# Designing a minibinder against FlgD

The target is the flagellar hook assembly protein FlgD from Pannonibacter.

Target sequence: MSANVASVISSSGLGYLGQTVEAYGNTNTLTDGSATWGYTLDQSAESVTISIYDESGTKVWSGEGGTEAGSHSFTWDGTTTSGTQLEDGGVYTISISATDSSGSEIDGTTTVKGTVTGVDTSGTSSVLKIGGASVLVSNVISIG

Starting binder: SESREARIERFRKLLEKYFPDLSDDQAVYYYSIFENYLYAKYGKFIDEVTDKDVEDFMKWYLKIKKQ

All structures and binding outcomes here are computed predictions, and none has been measured.

## 1. E35→Q/D47→L

The binder swaps E35→Q/D47→L are predicted to bind about as well as the starting design, which remains the reference, our best design so far. Neither position 35 in helix 2 nor loop position 47 holds a steady target contact before or after, which may be why losing these charges matters little.

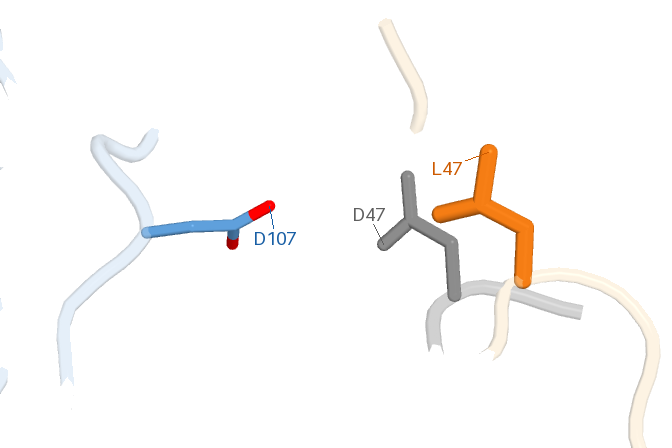
D47→L near target D107, with the old side chain gray, the new one orange and target residues blue. Throughout, dashed lines are the polar contacts of just the one model drawn; the description keeps to bonds found in a majority of the models.

## 2. I33→L/Y39→R

Carrying I33→L/Y39→R, the binder is predicted to interact far more strongly and becomes the reference. In helix 2, I33 grazes target N26, while L33 also brushes T27 and T93. R39 rests against target Y24, as the tyrosine did. Arginine can lie along an aromatic ring and may suit this acidic target, but either swap could account for the gain.

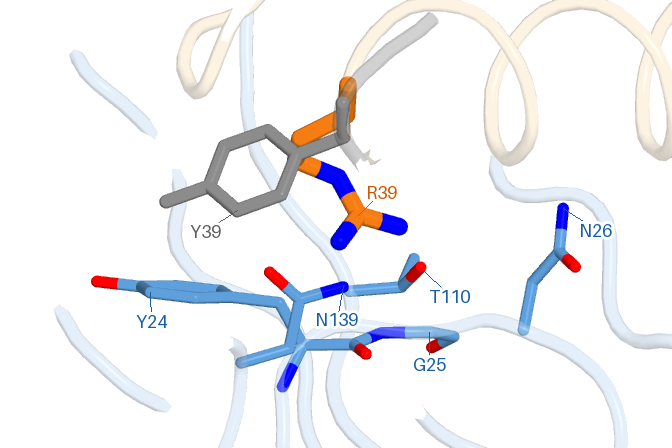
Y39→R with target Y24, G25, N26, T110 and N139.

## 3. D25→N/V28→I

D25→N/V28→I is expected to be a much poorer binder, and the reference stands. In the reference, both helix 2 residues lie against target Y53, and D25 forms a salt bridge with target K59. The variant has no reliable pose, so its contacts are unknown. Asparagine gives up the charge, and isoleucine may crowd the ring.

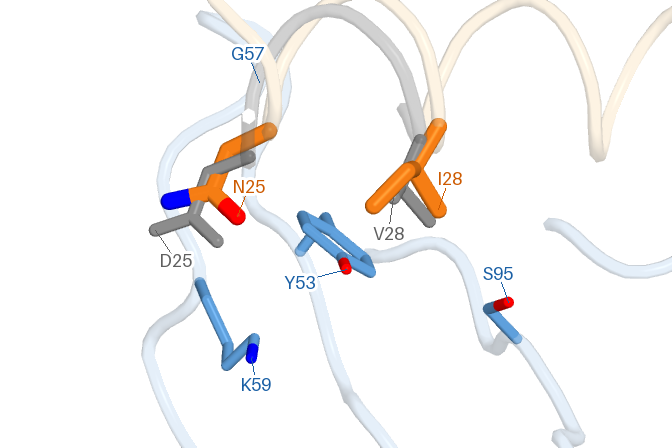
D25→N/V28→I with target Y53, G57, K59 and S95.

## 4. K41→Q/F45→H/L62→R

For K41→Q/F45→H/L62→R, predicted binding is better, and all three swaps enter the reference. Q41 in helix 2 gains a glancing contact with target L136. Loop residue H45 skims target D107 as phenylalanine did, and position 62 in helix 3 still has no steady contact.

The clearer changes lie elsewhere: binder R4 and K65 gain salt bridges with target E105 and E55, respectively, and binder S32 gains a hydrogen bond to target S95. The effect may therefore be indirect.

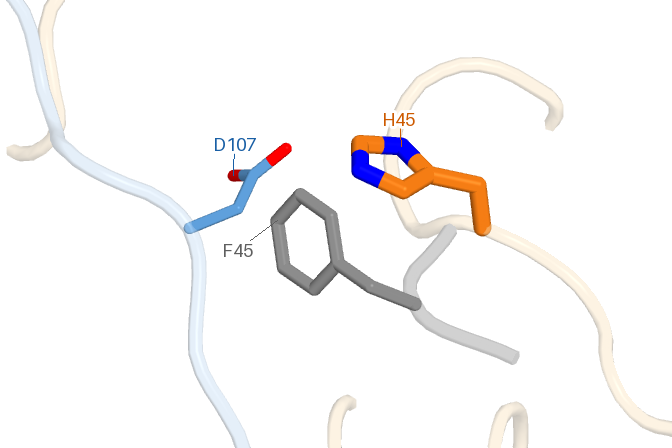
F45→H near target D107, with the old binder laid onto the new pose.

## 5. Q26→L/R39→E

With Q26→L/R39→E, the modelled interaction is far weaker, so the reference is unchanged. In its helix 2, Q26 hydrogen-bonds to the backbone of target S56 and lies against G57, while R39 now rests on target T109. The variant cannot be placed with confidence. Leucine's side chain cannot make that bond, and glutamate reverses the charge at 39; either could be costly.

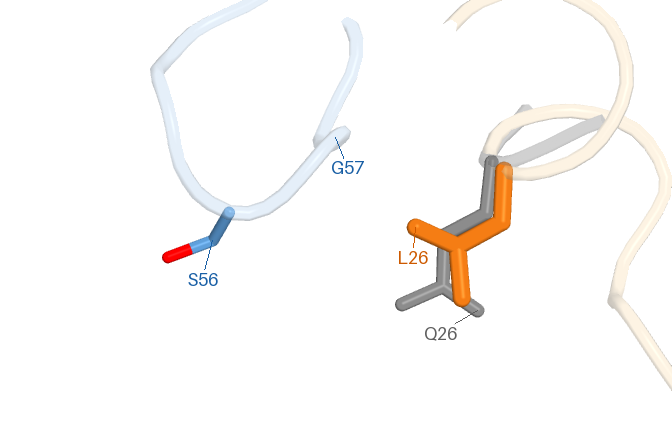
Q26→L with target S56 and G57.

## 6. Q26→N/Y29→I/N36→Y

Q26→N/Y29→I/N36→Y probably binds much worse, according to the prediction, and is dropped. No dependable pose emerges. Besides shortening Q26, the swaps alter two helix 2 contacts: Y29 with target Y53, E55, G57 and T93, and N36 with target G25 and N26. Isoleucine lacks tyrosine's broad face, and a ring at 36 may be too bulky beside the target loop.

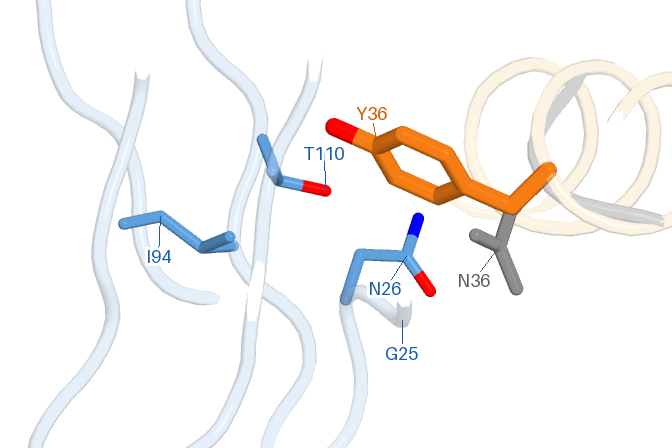
N36→Y with target G25, N26, I94 and T110, the variant laid onto the earlier design's pose.

## 7. Y31→L/S32→Q

Y31→L/S32→Q is computed to be far worse than the reference and is set aside, with no trustworthy pose. In helix 2, Y31 has no steady target contact, whereas S32 makes a backbone hydrogen bond with target N26 and also bonds to S95. So close an approach may leave no room for glutamine, although losing Y31 could also disturb the binder's fold.

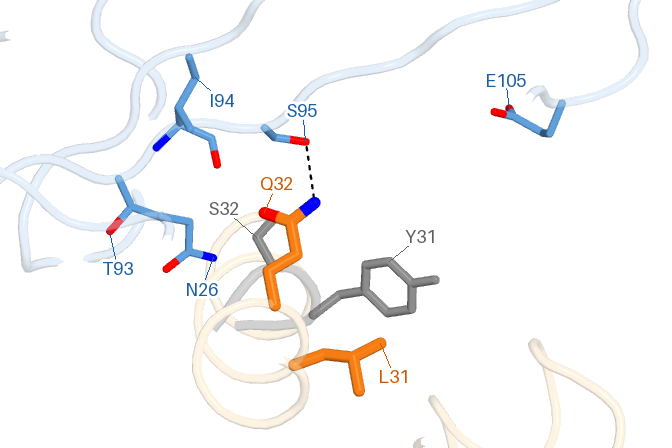
Y31→L/S32→Q with target N26, T93, I94, S95 and E105.

## 8. Y29→H/A40→E

Carrying Y29→H/A40→E, the binder makes a much weaker predicted interaction, and the reference holds. H29 keeps target Y53 and G57 but loses E55 and T93, suggesting that the smaller ring covers too little of this patch. E40 in helix 2 adds faint contacts with target Y24 and G25 to alanine's with L136 and N139. Binder R4 also loses its salt bridge with target E105.

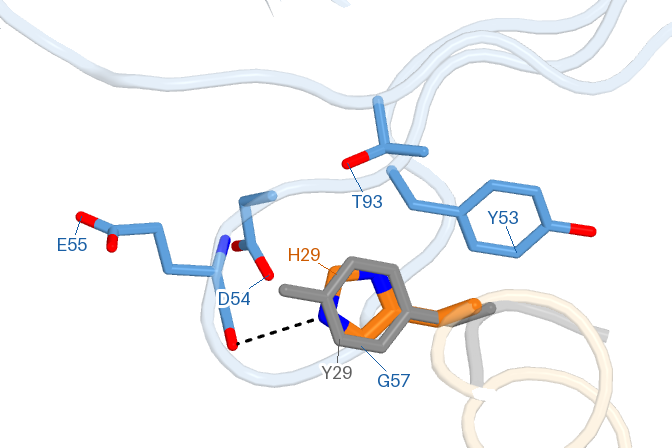
Y29→H with target Y53, D54, E55, G57 and T93.

## 9. Q41→K/H45→Y

Q41→K/H45→Y is expected to be a poorer binder and is not kept. The light contacts of position 41 with target L136 and position 45 with target D107 persist, so they do not explain the result. Elsewhere, binder Y29 gains a hydrogen bond to the backbone of target E55, but R4 loses its salt bridge and Q26 loses its hold on target S56 and G57.

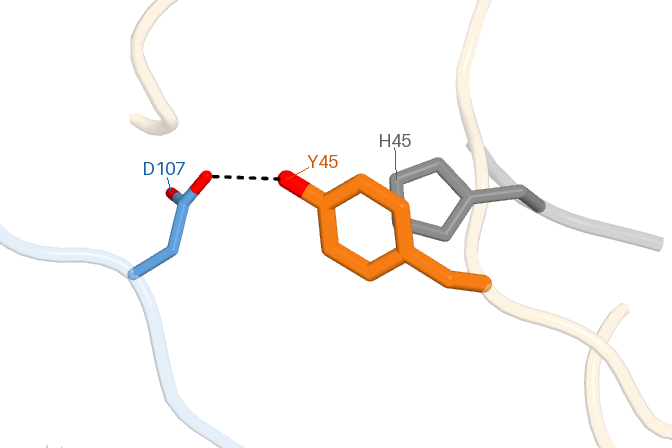
H45→Y near target D107, with the old binder laid onto the new pose.

## 10. Y29→H/Q41→M

For Y29→H/Q41→M, computed binding is far worse, and the reference stays. The variant's pose is too uncertain to read. Q41 only brushes target L136, whereas Y29 spans the patch around target Y53. Histidine at 29 has now accompanied a large drop with two different partner swaps, making it the likelier cause.

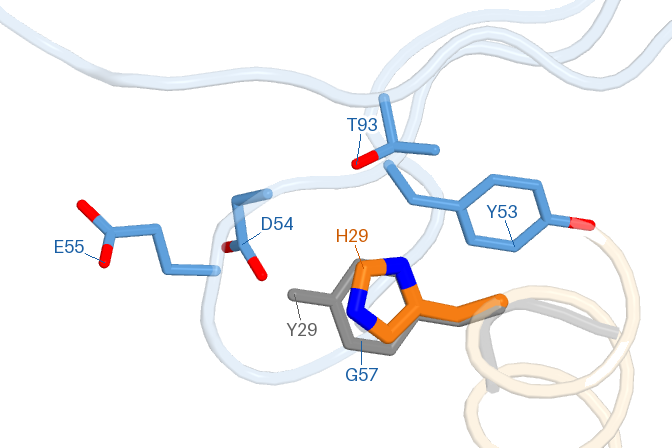
Y29→H with target Y53, D54, E55, G57 and T93.

## 11. D25→S/Q26→K

With D25→S/Q26→K, the predicted interaction is weaker, and neither swap is kept. S25 trades aspartate's packing against target Y53 and K59 for hydrogen bonds to the backbone of G57 and K59. K26 stays against target G57 but loses the bond to S56. The new bonds apparently do not make up for what is lost.

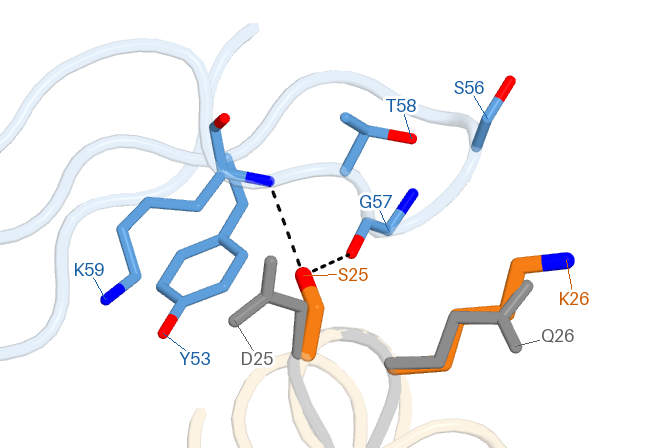
D25→S/Q26→K with target Y53, S56, G57, T58 and K59.

## 12. Q26→F/S32→A

Q26→F/S32→A is modelled as a much worse binder and is discarded. F26 still lies on target G57 without bonding to S56. A32 keeps the backbone bond with target N26 but has no hydroxyl for S95.

Packing also shifts: binder E5 replaces R4 against target E105, D25 leaves target Y53, and N36 leaves target G25. Binder Y29 gains a bond to the backbone of target E55. The lost polar contacts may contribute, but we cannot separate the swaps.

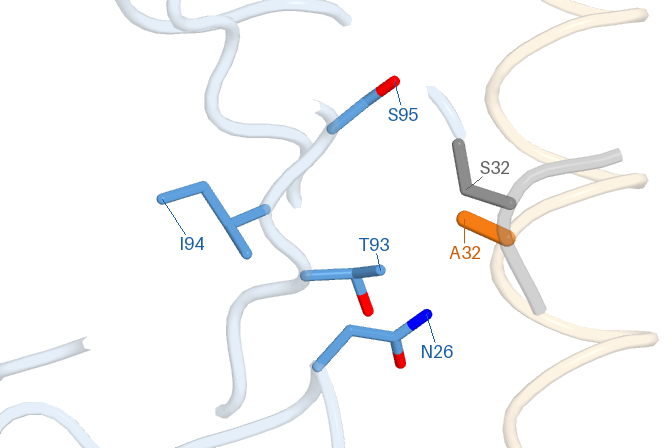
S32→A with target N26, T93, I94 and S95.

## 13. R7→H/V28→Y/S32→Y

R7→H/V28→Y/S32→Y is predicted to be far worse, gives no credible pose and leaves the reference in place. R7 in helix 1 forms a salt bridge with target E105, which the shorter, mostly neutral histidine is unlikely to preserve. The tyrosines replace small residues close to target Y53 and N26, and may simply not fit.

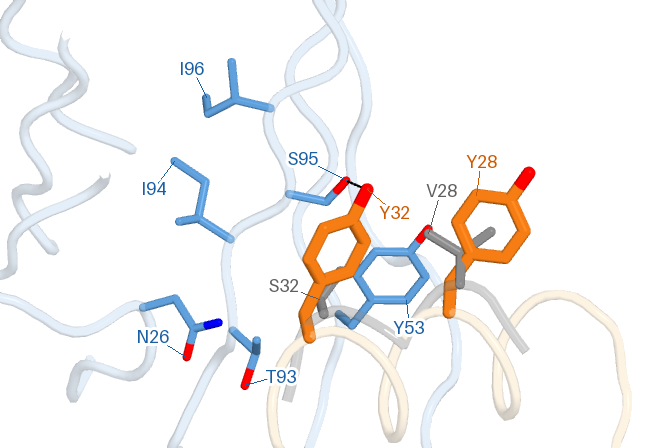
V28→Y/S32→Y with target N26, Y53, T93, I94, S95 and I96.

## 14. R39→Y/E48→S

Carrying R39→Y/E48→S, the binder has a weaker computed interaction, so the reference remains. The restored Y39 lies on target Y24, where arginine lay on T109, and binder R4 gains a backbone hydrogen bond with target E105. Loop position 48 has no steady contact in either form. With variant 2, this suggests a preference for arginine at 39, though neither variant isolates it.

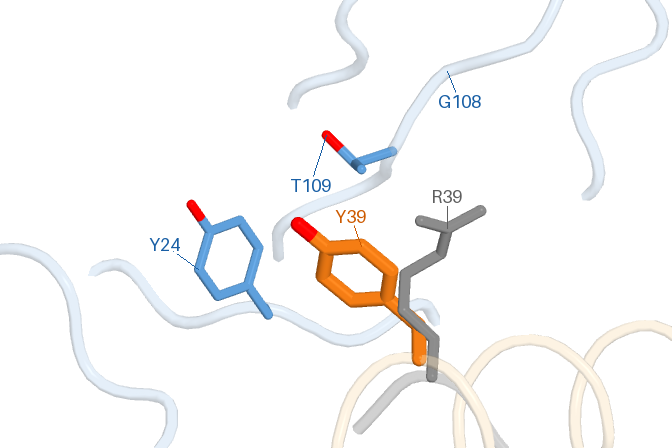
R39→Y with target Y24, G108 and T109.

## 15. R4→Y/D25→T/H45→Y

R4→Y/D25→T/H45→Y is expected to bind far worse and is not adopted; its placement is unresolved. R4 in helix 1 hydrogen-bonds to target S95 and the I96 backbone, lies against S97 and E105, and pairs with E105's charge. Tyrosine is unlikely to reproduce this network. The other swaps alter D25's contact with target Y53 and K59 and H45's slight one with D107, and may add to the loss.

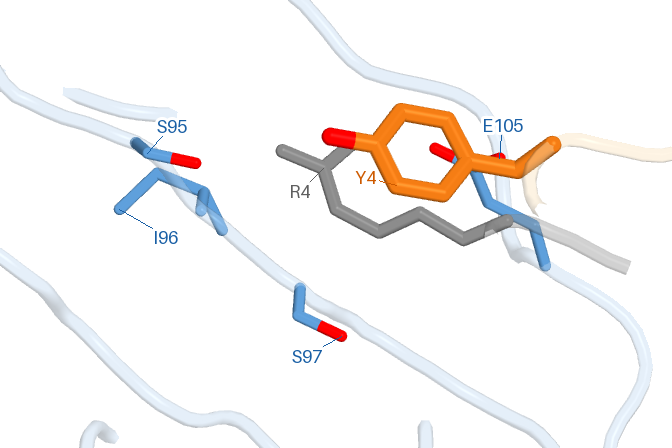
R4→Y with target S95, I96, S97 and E105, the variant laid onto the earlier design's pose.

## 16. N36→E/D47→K

For N36→E/D47→K, predicted binding is better, and the variant becomes the reference. E36 lies against target G25 and N26 just as asparagine did, and position 47 still has no steady contact. Binder R4 even loses its salt bridge with target E105, and S32 its bond to target S95. The contacts do not explain the gain.

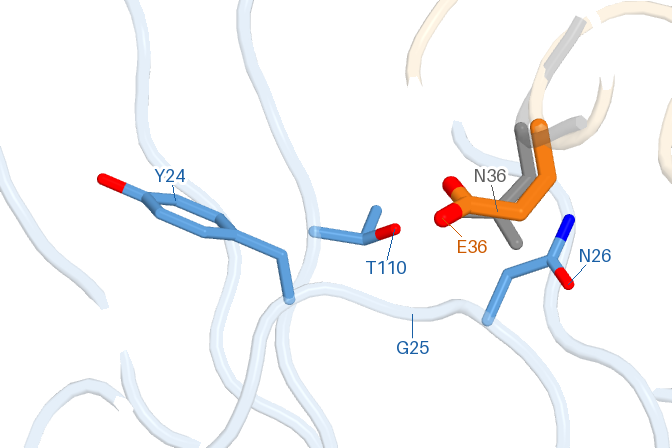
N36→E with target Y24, G25, N26 and T110.

## The resulting design

Variant 16 is the best overall, with a confidently modelled interface and far better predicted binding than the start. It carries I33→L/N36→E/Y39→R/K41→Q/F45→H/D47→K/L62→R.

Final binder: SESREARIERFRKLLEKYFPDLSDDQAVYYYSLFEEYLRAQYGKHIKEVTDKDVEDFMKWYRKIKKQ

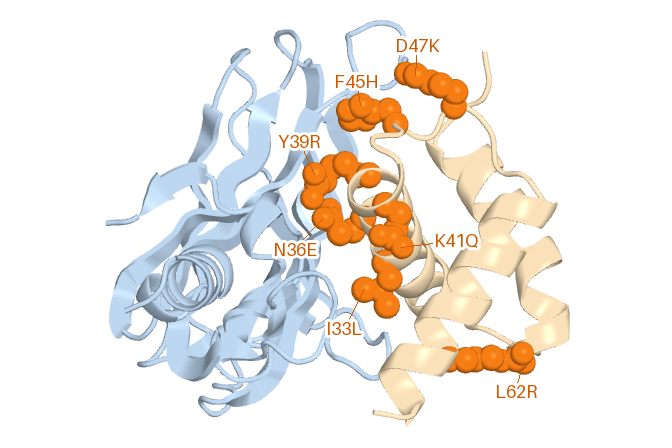
The final complex, with the target pale blue, the binder pale orange and side chains that differ from the start as orange spheres.

## What FlgD wants from a binder

Every variant combines swaps, so these preferences are inferences. The predictions favor an interface carried by helix 2, with tyrosine at 29 covering target Y53, E55, G57 and T93. Beside it, they favor aspartate at 25 against target Y53 and K59, glutamine at 26 bonding to the S56 backbone, and a compact valine at 28.

Further along, they favor serine at 32 beside target N26, glutamate or asparagine at 36 against G25 and N26, and arginine at 39 near Y24, with leucine at 33 as a possible aid. In helix 1, they favor arginines at 4 and 7 facing target S95 and E105.

The predictions argue against shrinking Y29, adding bulk at 28 or 32, placing a large ring at 36, replacing D25 or Q26, and removing the positive charge at 4, 7 or 39.